The starting design is a 68-residue minibinder against the VOC domain of probable 4-hydroxyphenylpyruvate dioxygenase 2 from Aspergillus fumigatus. Every structure and binding effect described here is predicted by computer rather than measured.

Target sequence: GFDHITWYVGNAKQAASYYVTRMGFKQIAYRGPETGSRSVVSHVISNGQAIFVLTSPIRSMAGTGAYDDDPDVTKADRRLLEEIHNHLIKHGDGVKDVAFRIEGDIEAVWKRAVDHGAAPVAAPTTLKDDRHGSITLATIGTYEDTVHSLINR

Starting binder: GLPPAFEIYLDFPEALLSWERAGRRPGPVYPGNMRITSPERAAEMLADPDFRSRSEALLARRRALRAQ

Predicted structure:
């Protein structure tokens, strides 16, 4: 199975408030300007075993380069902001990635999913580390704005 | 590197494990600029051995990838 879902939304505070007040979710963790984030706000909410990490930009992304003159925003932050911006323009609010742990042949699982209509977003690639072994990652698209990361160790 | 969505996916587990290691104190800001706002629910999540083990393994692999 999976343990939590990452959401990109236009306003994470409003989305979290909806789930907390109307769907019985509880706030578990938070990041934003108050905790030192210069790029994104995240509200982590849960109900039972469901955990949603709702993430949005701190400021409106009115055009590209809204953060270019902020020296505290890193290259990694800018890449994340661009990904969120592109996602929201194309799809609106939505689930971005649900990771699944695959026991066994990840290449066969990936190929079978693609053969049955999943989009082949990223073919299996193995990353190795002498101390922690290897991890194989692949990505499929199942719905227009949702992807799944397949993980094998 | 890893996709940004997968990095975000791991920030919360990292904050949880850091919070536990620091004695489960509710006030500090933990890695990823995260503050734990429900210690009781956070403790329930870490009491799940599957969630804990998966989180530790994935974070170890993220550390390894970043060192490359």
């Amino acid at each position: 199975g999976f343990d939590h879902i990452t959401w990109y939304v236009g306003n994470a505070k409003q989305a979290a408030s909806y789930y907390v007040t109307r769907m019985g979710f509880k706030q578990i963790a938070y990041r934003g300007p108050e905790t030192g984030s210069r790029s994104v706000v995240s509200h982590v909410i849960s109900n039972g075993q469901a955990i949603f990490v709702l993430t949005s930009p701190i400021r409106s992304m009115a055009g590209t380069g809204a953060y270019d003159d902020d020296p505290d925003v890193t290259k990694a932050d800018r890449r994340l902001l661009e990904e969120i911006h592109n996602h929201l323009i194309k799809h609106g609010d939505g689930v971005k990635d649900v990771a699944f742990r695959i026991e066994g042949d990840i290449e066969a699982v990936w190929k079978r999913a693609v053969d049955h209509g999943a989009a082949p977003v990223a073919a299996p690639t193995t990353l190795k580390d002498d101390r922690h072994g290897s991890i194989t990652l692949a990505t499929i698209g199942t719905y227009e704005d949702t992807v799944h990361s397949l993980i094998n160790r | 590197g890893l996709p940004p969505a997968f990095e975000i996916y791991l920030d919360f587990p990292e904050a949880l494990l850091s919070w536990e290691r620091a004695g489960r104190r509710p006030g500090p800001v933990y890695p990823g600029n995260m503050r734990i706002t429900s210690p009781e629910r956070a403790a329930e999540m870490l009491a799940d051995p599957d969630f804990r083990s998966r989180s530790e393994a994935l974070l170890a692999r993220r550390r390894a990838l970043r060192a490359q």

The binder's first helix lies across target strands and a target helix, with binder Phe12 against a hydrophobic patch formed by target Ile28, Ala29, Val44 and Ile51. A long loop follows, hydrogen bonding along the backbone of target Gln27 to Tyr30. Helix 2 also leans on target Ile28, while helix 3 reaches toward target His132 and Ile135. All mutations are in the binder, and each variant is built on and compared with the current lead, initially this design.

## Variant 1: Asp11→Asn, Phe51→Asp

Predicted affinity falls sharply with Asp11→Asn and Phe51→Asp. Asp11 in helix 1 forms a salt bridge with target Arg31, which neutral Asn cannot reproduce. Phe51 in helix 3 only grazes the target, but Asp there would put a negative charge near target Asp3. Either could hurt, though the variant cannot be placed reliably enough to tell.

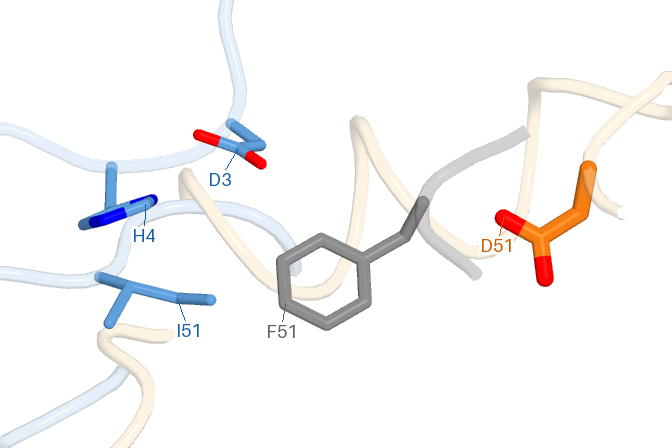
Phe51→Asp overlaid on the lead's pose, with the old side chain gray, the new one orange, and target Asp3, His4 and Ile51 blue. The close-ups each come from a single predicted structure, whose polar contacts are dashed; only those that persist from model to model count as bonds in the text.

## Variant 2: Tyr9→Leu, Asn33→Glu

Tyr9→Leu with Asn33→Glu gives a much poorer predicted binder. In helix 1, Leu9 still touches target His4 but loses the backbone hydrogen bond to it. In the loop, Glu33 gives up contact with target Gly36 and Ser37 and the bond to target Thr35's backbone, plausibly because it lacks Asn's side-chain donor. The binder also shifts, taking its Phe12 away from target Ile51.

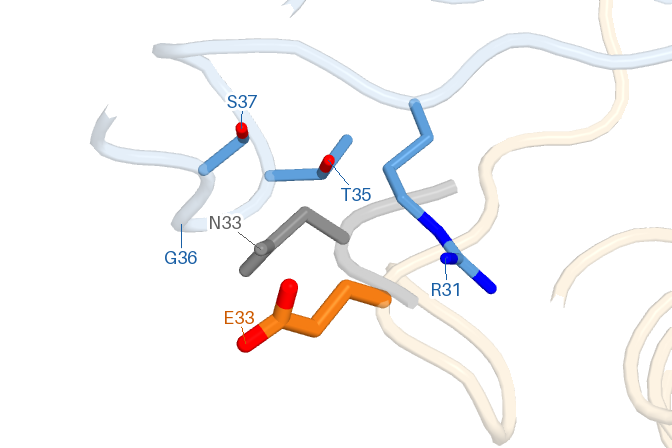
Asn33→Glu beside target Arg31, Thr35, Gly36 and Ser37.

## Variant 3: Tyr9→Phe, Arg54→Gln

The pair Tyr9→Phe and Arg54→Gln is predicted to be very harmful. Position 9 loses its hold on target His4, and position 54 in helix 3 loses its salt bridge to target Asp3. Neither new residue keeps a steady contact as the binder moves. Any relief from removing a positive charge beside target Arg101 appears insufficient.

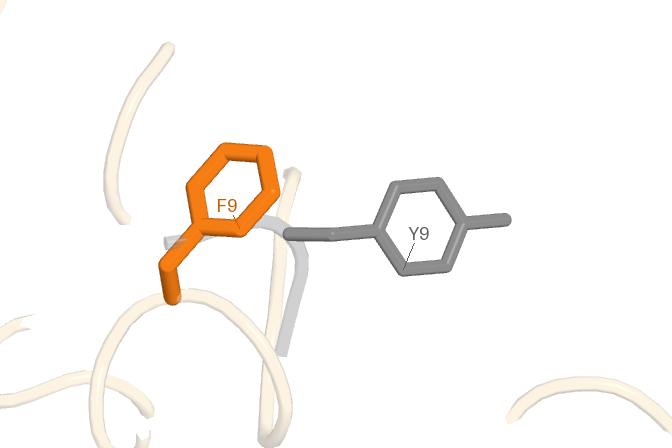
Tyr9→Phe, with the old binder overlaid on the new pose.

## Variant 4: Val29→Gln, Ile36→Asp

The predicted effect of Val29→Gln and Ile36→Asp is strongly negative. In the lead's loop, Val29 rests on target Thr35, and Ile36 brushes target Ile28 and Ala29. No dependable pose emerges; making both hydrophobic side chains polar may unsettle the loop.

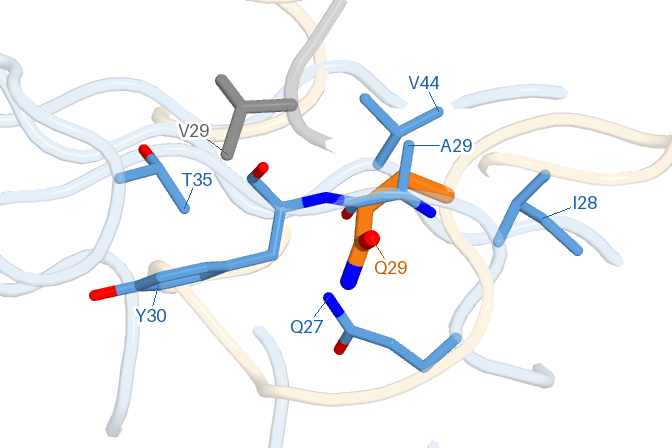
Val29→Gln on the lead's pose, near target Ile28, Ala29, Tyr30 and Thr35.

## Variant 5: Met34→Gln, Leu65→Tyr

With Met34→Gln and Leu65→Tyr, predicted affinity falls steeply. Loop residue Met34 lies against target Arg31 and Val44, whereas Leu65 in helix 3 has no lasting target contact. A polar amide may suit target Val44 less well than Met does, but the new placement is uncertain and the two effects cannot be separated.

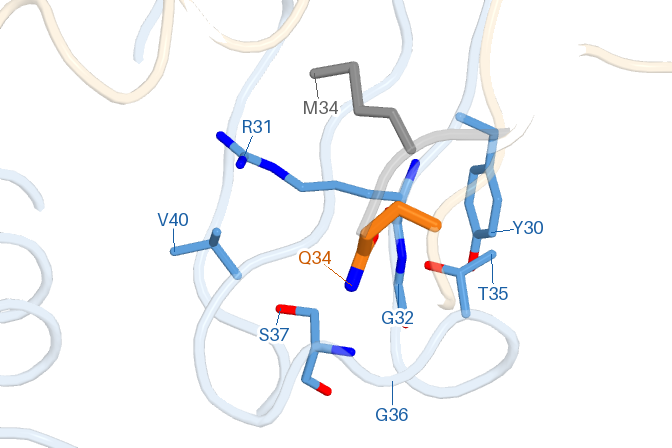
Met34→Gln on the lead's pose, with target Tyr30, Arg31 and Thr35.

## Variant 6: Ile8→Thr, Ser55→Arg

Combining Ile8→Thr and Ser55→Arg makes a far poorer predicted binder. Ile8 in helix 1 sits against target Thr6 and Leu80, and the smaller Thr would offer them less hydrophobic surface. Ser55 in helix 3 makes no steady contact, and without a trustworthy pose the part played by Arg is unclear.

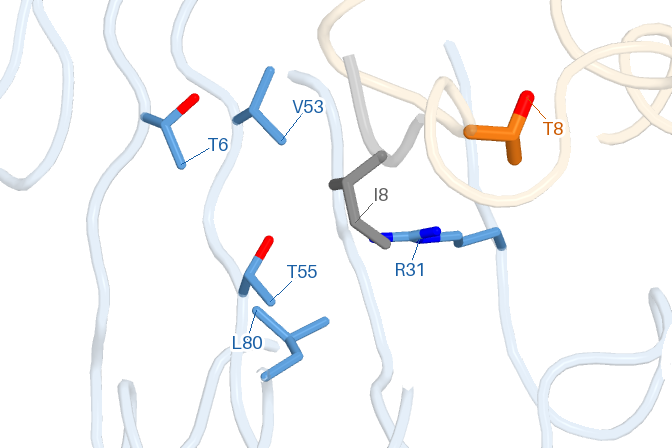
Ile8→Thr among target Thr6, Arg31, Val53, Thr55 and Leu80.

## Variant 7: Ile36→Tyr, Arg41→Ala

Ile36→Tyr plus Arg41→Ala is predicted to be severely harmful. From helix 2, Arg41 lies along target Ile28 and hydrogen bonds to target Ser46 and the backbone of target Gly48. Ala has neither that reach nor those donors. The bulkier Tyr36 might also disturb the loop, but the modelled complex is too uncertain to say.

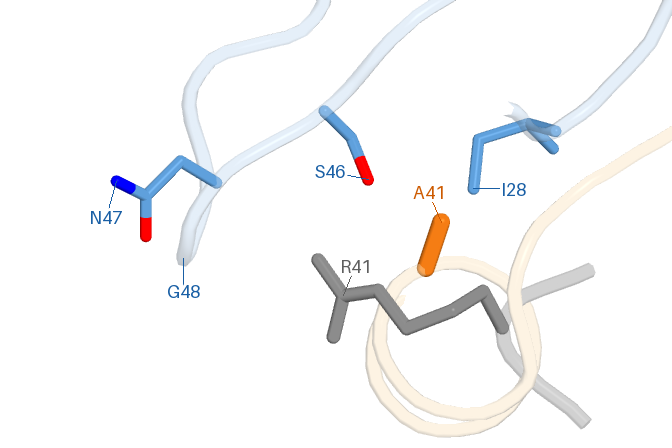
Arg41→Ala on the lead's pose, facing target Ile28, Ser46, Asn47 and Gly48.

## Variant 8: Asn33→Leu, Met34→Gln

Predicted affinity falls a long way for Asn33→Leu with Met34→Gln. Leu cannot make Asn33's side-chain hydrogen bond to the backbone of target Thr35, while Gln brings polarity toward target Val44. These loop neighbours effectively trade chemical character, which may explain why no convincing pose is found.

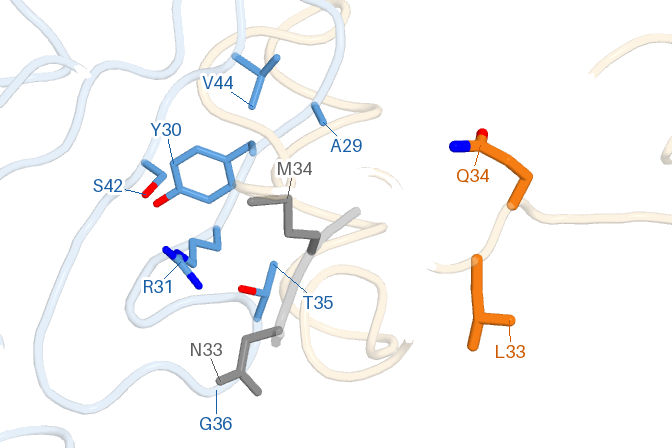
Asn33→Leu and Met34→Gln on the lead's pose, with target Arg31, Thr35, Gly36 and Val44.

## Variant 9: Met34→Trp, Arg54→Leu

Met34→Trp and Arg54→Leu have a large negative predicted effect. A rigid indole may fit poorly where flexible Met meets target Arg31 and Val44, and Leu cannot form the salt bridge to target Asp3. Both ideas rest on the lead's contacts, since the variant's position is unresolved.

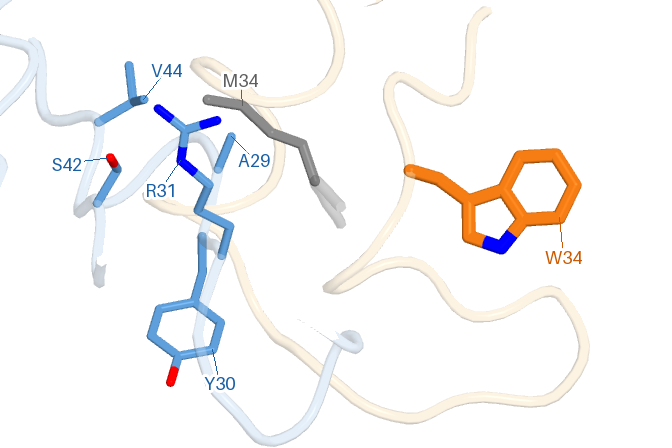
Met34→Trp on the lead's pose, beside target Tyr30, Arg31, Ser42 and Val44.

## Variant 10: Phe6→Asn, Thr37→Phe

The variant carrying Phe6→Asn and Thr37→Phe is a much poorer predicted binder. Loop residue Thr37 hydrogen bonds to the backbone of target Gln27, Ile28 and Ala29. Phe loses all of this and instead touches target Tyr30 in a displaced pose. The missing hydroxyl is a likely contributor, although position 6 in helix 1, without steady contact before or after, could matter indirectly.

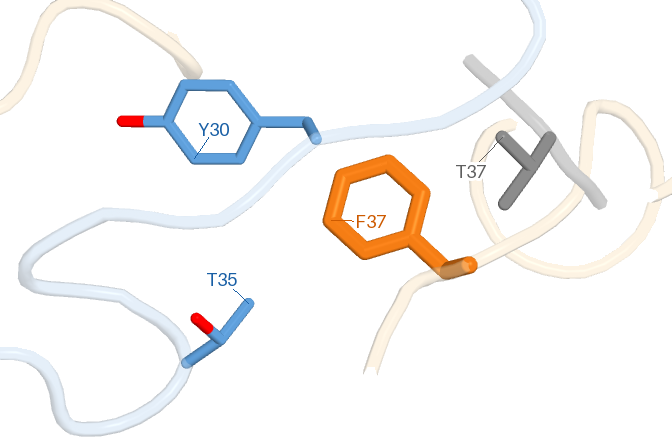
Thr37→Phe near target Tyr30 and Thr35, with the old binder overlaid on the new pose.

## Variant 11: Gly32→Glu, Thr37→Tyr

Together, Gly32→Glu and Thr37→Tyr are predicted to be highly harmful. Gly32 bonds through its backbone to target Arg31, and adding a side chain may restrict the loop there. Tyr37 has a hydroxyl, but probably too far out to replace Thr's bonds to the target strand. No reliable pose is available to check this.

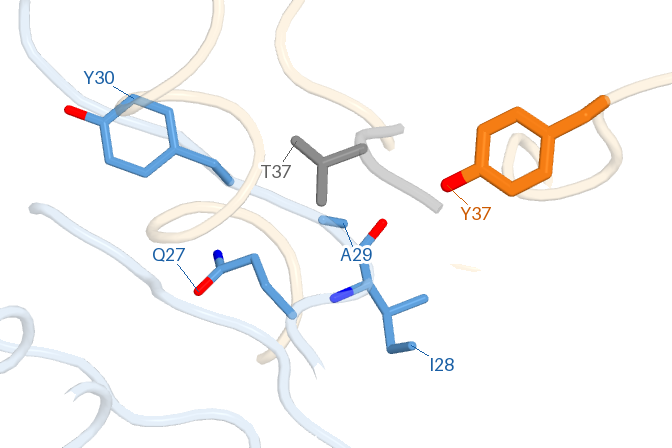
Thr37→Tyr on the lead's pose, along target Gln27 to Tyr30.

## Variant 12: Pro3→Asn, Pro4→Leu

Predicted affinity rises with Pro3→Asn and Pro4→Leu. Just before helix 1, Pro3 only skims target Arg79, whereas Asn3 hydrogen bonds to target Ser149. Leu4 keeps its predecessor's contacts with target Arg79, Leu80 and Glu83. Binder Ala5 now engages target Thr6, and binder Phe6 meets target His4, though some contacts go, including binder Tyr9's backbone bond to that histidine.

Removing the prolines may let the start of the helix settle against the target strands. Both mutations are carried forward in the current lead.

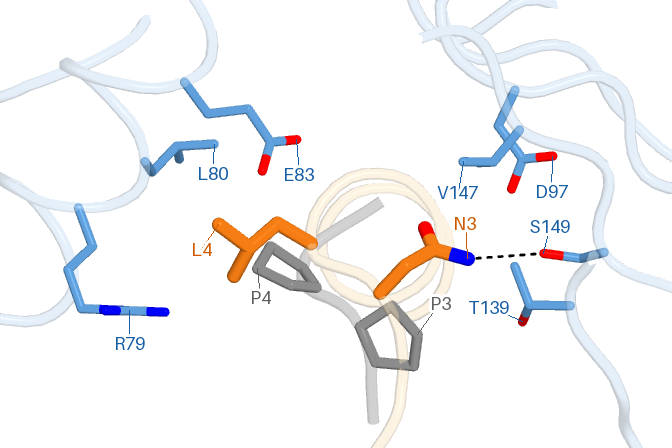
Pro3→Asn and Pro4→Leu with target Arg79, Leu80, Glu83 and Ser149.

## Variant 13: Leu2→Ile, Met34→Phe

For Leu2→Ile with Met34→Phe, the predicted effect is negative. Met34 touches target Arg31 in this lead, and Phe adds target Tyr30, Ser42 and Val44. However, position 2 loses its faint contact with target Leu137, and binder Ala5 lets go of target Thr6 and Lys96. Extra local packing apparently fails to offset losses elsewhere.

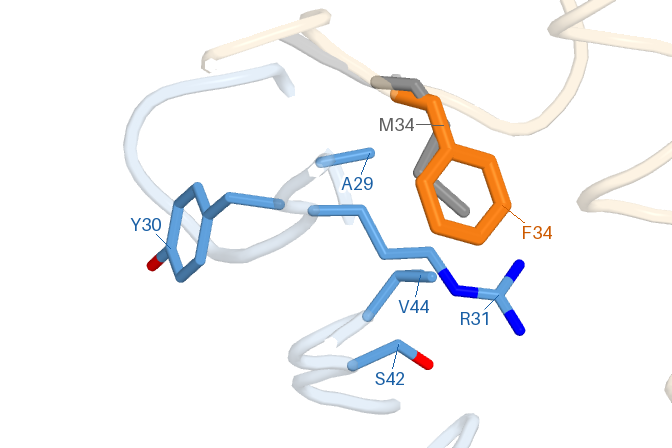
Met34→Phe among target Ala29, Tyr30, Arg31, Ser42 and Val44.

## Variant 14: Tyr9→Leu, Val29→Gln

Tyr9→Leu and Val29→Gln make predicted affinity fall heavily. In the current lead, Tyr9 contacts target His4 and Val53, and Val29 contacts target Thr35. The variant has no well-defined placement, but losing an aromatic ring and a compact hydrophobic side chain could weaken both helix 1 and the loop.

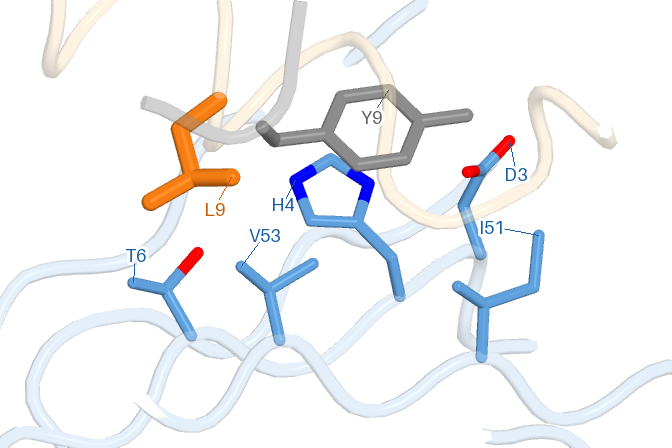
Tyr9→Leu on the lead's pose, near target His4, Thr6, Ile51 and Val53.

## Variant 15: Val29→Leu, Asn33→Ser

A far poorer predicted binder results from Val29→Leu and Asn33→Ser. Both original residues meet the target loop around Thr35. Leu branches differently from Val, and Ser may be too short to reach the target backbone as Asn does. Although both mutations are chemically mild, the binder no longer docks convincingly.

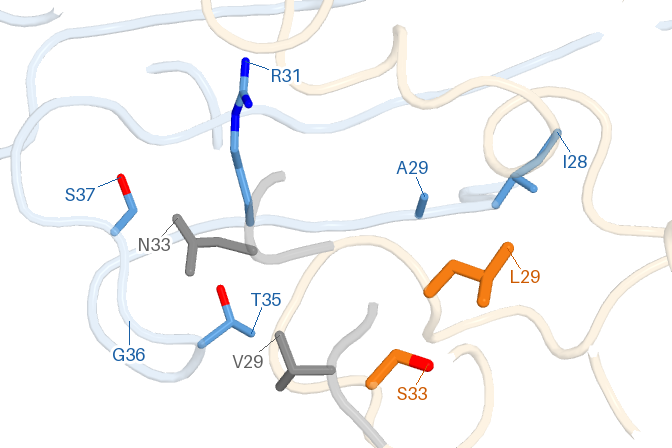
Val29→Leu and Asn33→Ser on the lead's pose, with target Arg31, Thr35, Gly36 and Ser37.

## Variant 16: Asn3→Thr, Gly32→Asp

Asn3→Thr with Gly32→Asp is predicted to be very harmful. The shorter Thr may miss Asn3's hydrogen bond to target Ser149. Asp might seem a good partner for target Arg31, but the existing bond uses Gly32's backbone, whose shape may not tolerate a side chain. The new contacts cannot be established.

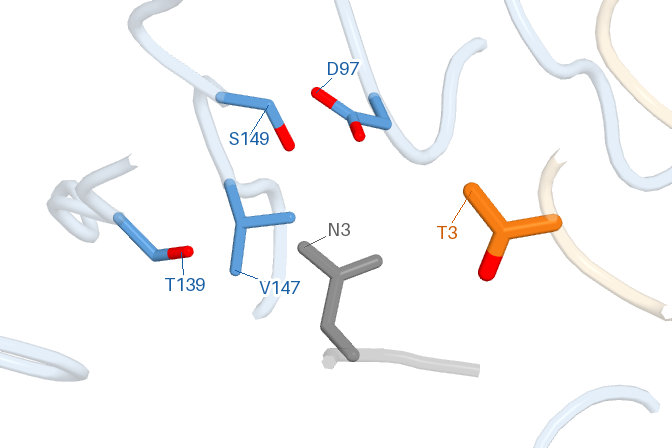
Asn3→Thr on the lead's pose, beside target Asp97, Thr139, Val147 and Ser149.

## Variant 17: Thr37→Tyr, Ala42→Tyr

The predicted effect is strongly negative for Thr37→Tyr and Ala42→Tyr. Tyr37 again removes the small side chain that bonds to the backbone of target Gln27 to Ala29. Ala42 in helix 2 lightly touches target Ile28, so a ring there could add crowding, though no credible pose confirms it.

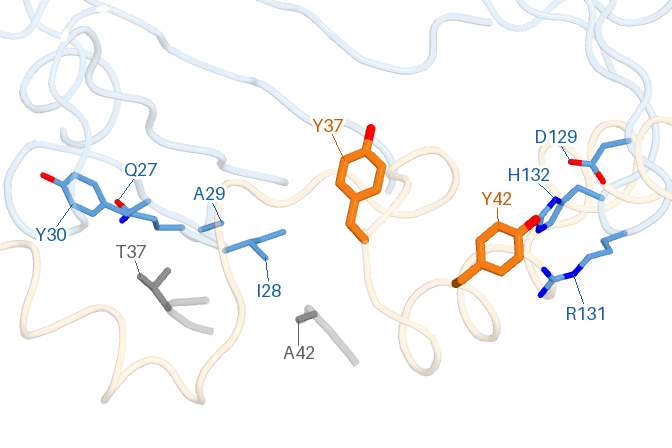
Thr37→Tyr and Ala42→Tyr on the lead's pose, with target Gln27 to Tyr30, Asp129 and His132.

## Variant 18: Ser38→Asn, Arg61→Tyr

Ser38→Asn with Arg61→Tyr gives a much better predicted binder. In the loop, Asn38 keeps the backbone pairing with target Ile28 and bonds to the backbone of target Gln27, which binder Thr37 releases. In helix 3, Tyr61 retains Arg's contacts with target Leu127, Ile135 and Leu137, and also touches target Thr125 and hydrogen bonds to its backbone.

An aromatic ring plausibly suits this hydrophobic patch better than a charged side chain, though neither mutation is tested alone. The gain comes despite a lost salt bridge between binder Asp50 and target Arg101. Both mutations join the current lead.

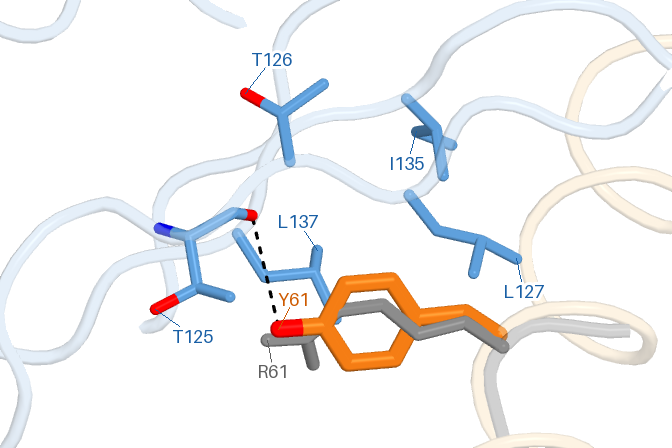
Arg61→Tyr with target Thr125, Thr126, Leu127, Ile135 and Leu137.

## Variant 19: Leu58→Phe, Ala60→Tyr

With Leu58→Phe and Ala60→Tyr in helix 3, predicted affinity falls. Phe58 keeps target Ile135 but exchanges target Leu137 for Ile151. Tyr60 hydrogen bonds to target Asp129 and rests on target His132, which Ala hardly reaches. Meanwhile binder Glu56 loses target His132, binder Arg54 loses target Ile151, and binder Asn33 loses target Arg31. The larger rings may partly be displacing their neighbours' contacts.

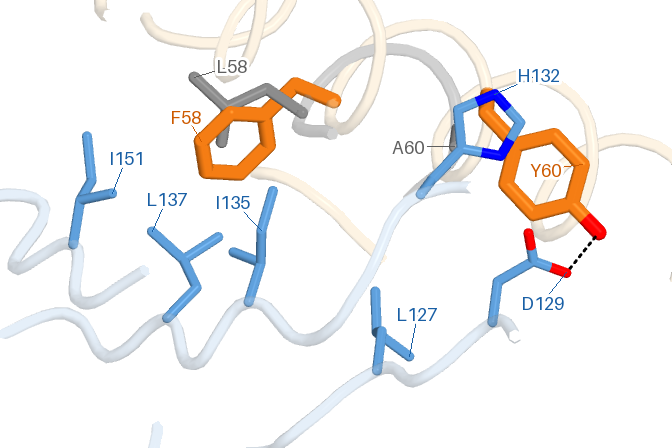
Leu58→Phe and Ala60→Tyr near target Asp129, His132, Ile135, Leu137 and Ile151.

## The final design and what the target wants

The best design is variant 18, carrying Pro3→Asn, Pro4→Leu, Ser38→Asn and Arg61→Tyr. It is a far better predicted binder than the start, and its interface is modelled with confidence.

Final binder: GLNLAFEIYLDFPEALLSWERAGRRPGPVYPGNMRITNPERAAEMLADPDFRSRSEALLAYRRALRAQ

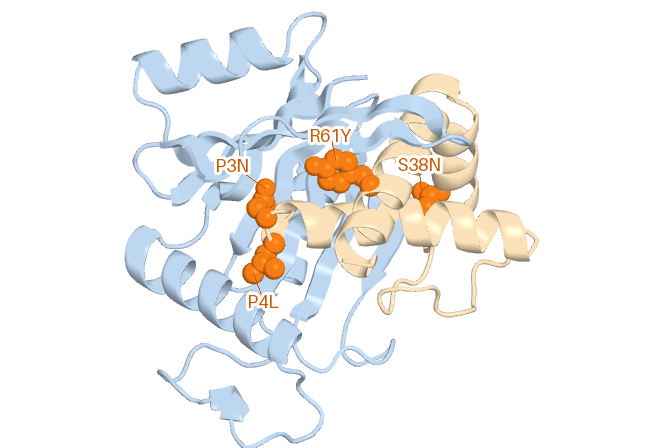
The final complex, with the target pale blue, the binder pale orange and the side chains that differ from the start as orange spheres.

The predictions favor a binder loop that pairs with the target backbone from Gln27 to Tyr30, using the main chain of binder Arg35 and small polar residues such as Thr37 and Asn38. They also favor keeping the loop's compact Val29, flexible Gly32 and Met34, and polar Asn33.

In helix 1, the preferred combination has Asn3 and Leu4 in place of prolines, hydrophobic Ile8, aromatic Tyr9, and acidic Asp11 facing target Arg31. Binder Phe12 and Met45 cover target Ile28 and Ile51, although neither is varied. Binder Arg41 and Arg54 provide long polar links to target Ser46 and Asp3 respectively, and binder Tyr61 offers a ring and a hydroxyl to the patch around target Leu127.

The predictions disfavor aromatic residues at binder positions 34 and 37, acidic ones at 32, removal of the charges at 11, 41 or 54, and added bulk at 58 and 60 together. Because every mutation comes paired with another, these preferences are inferences, best supported where a position recurs with different partners.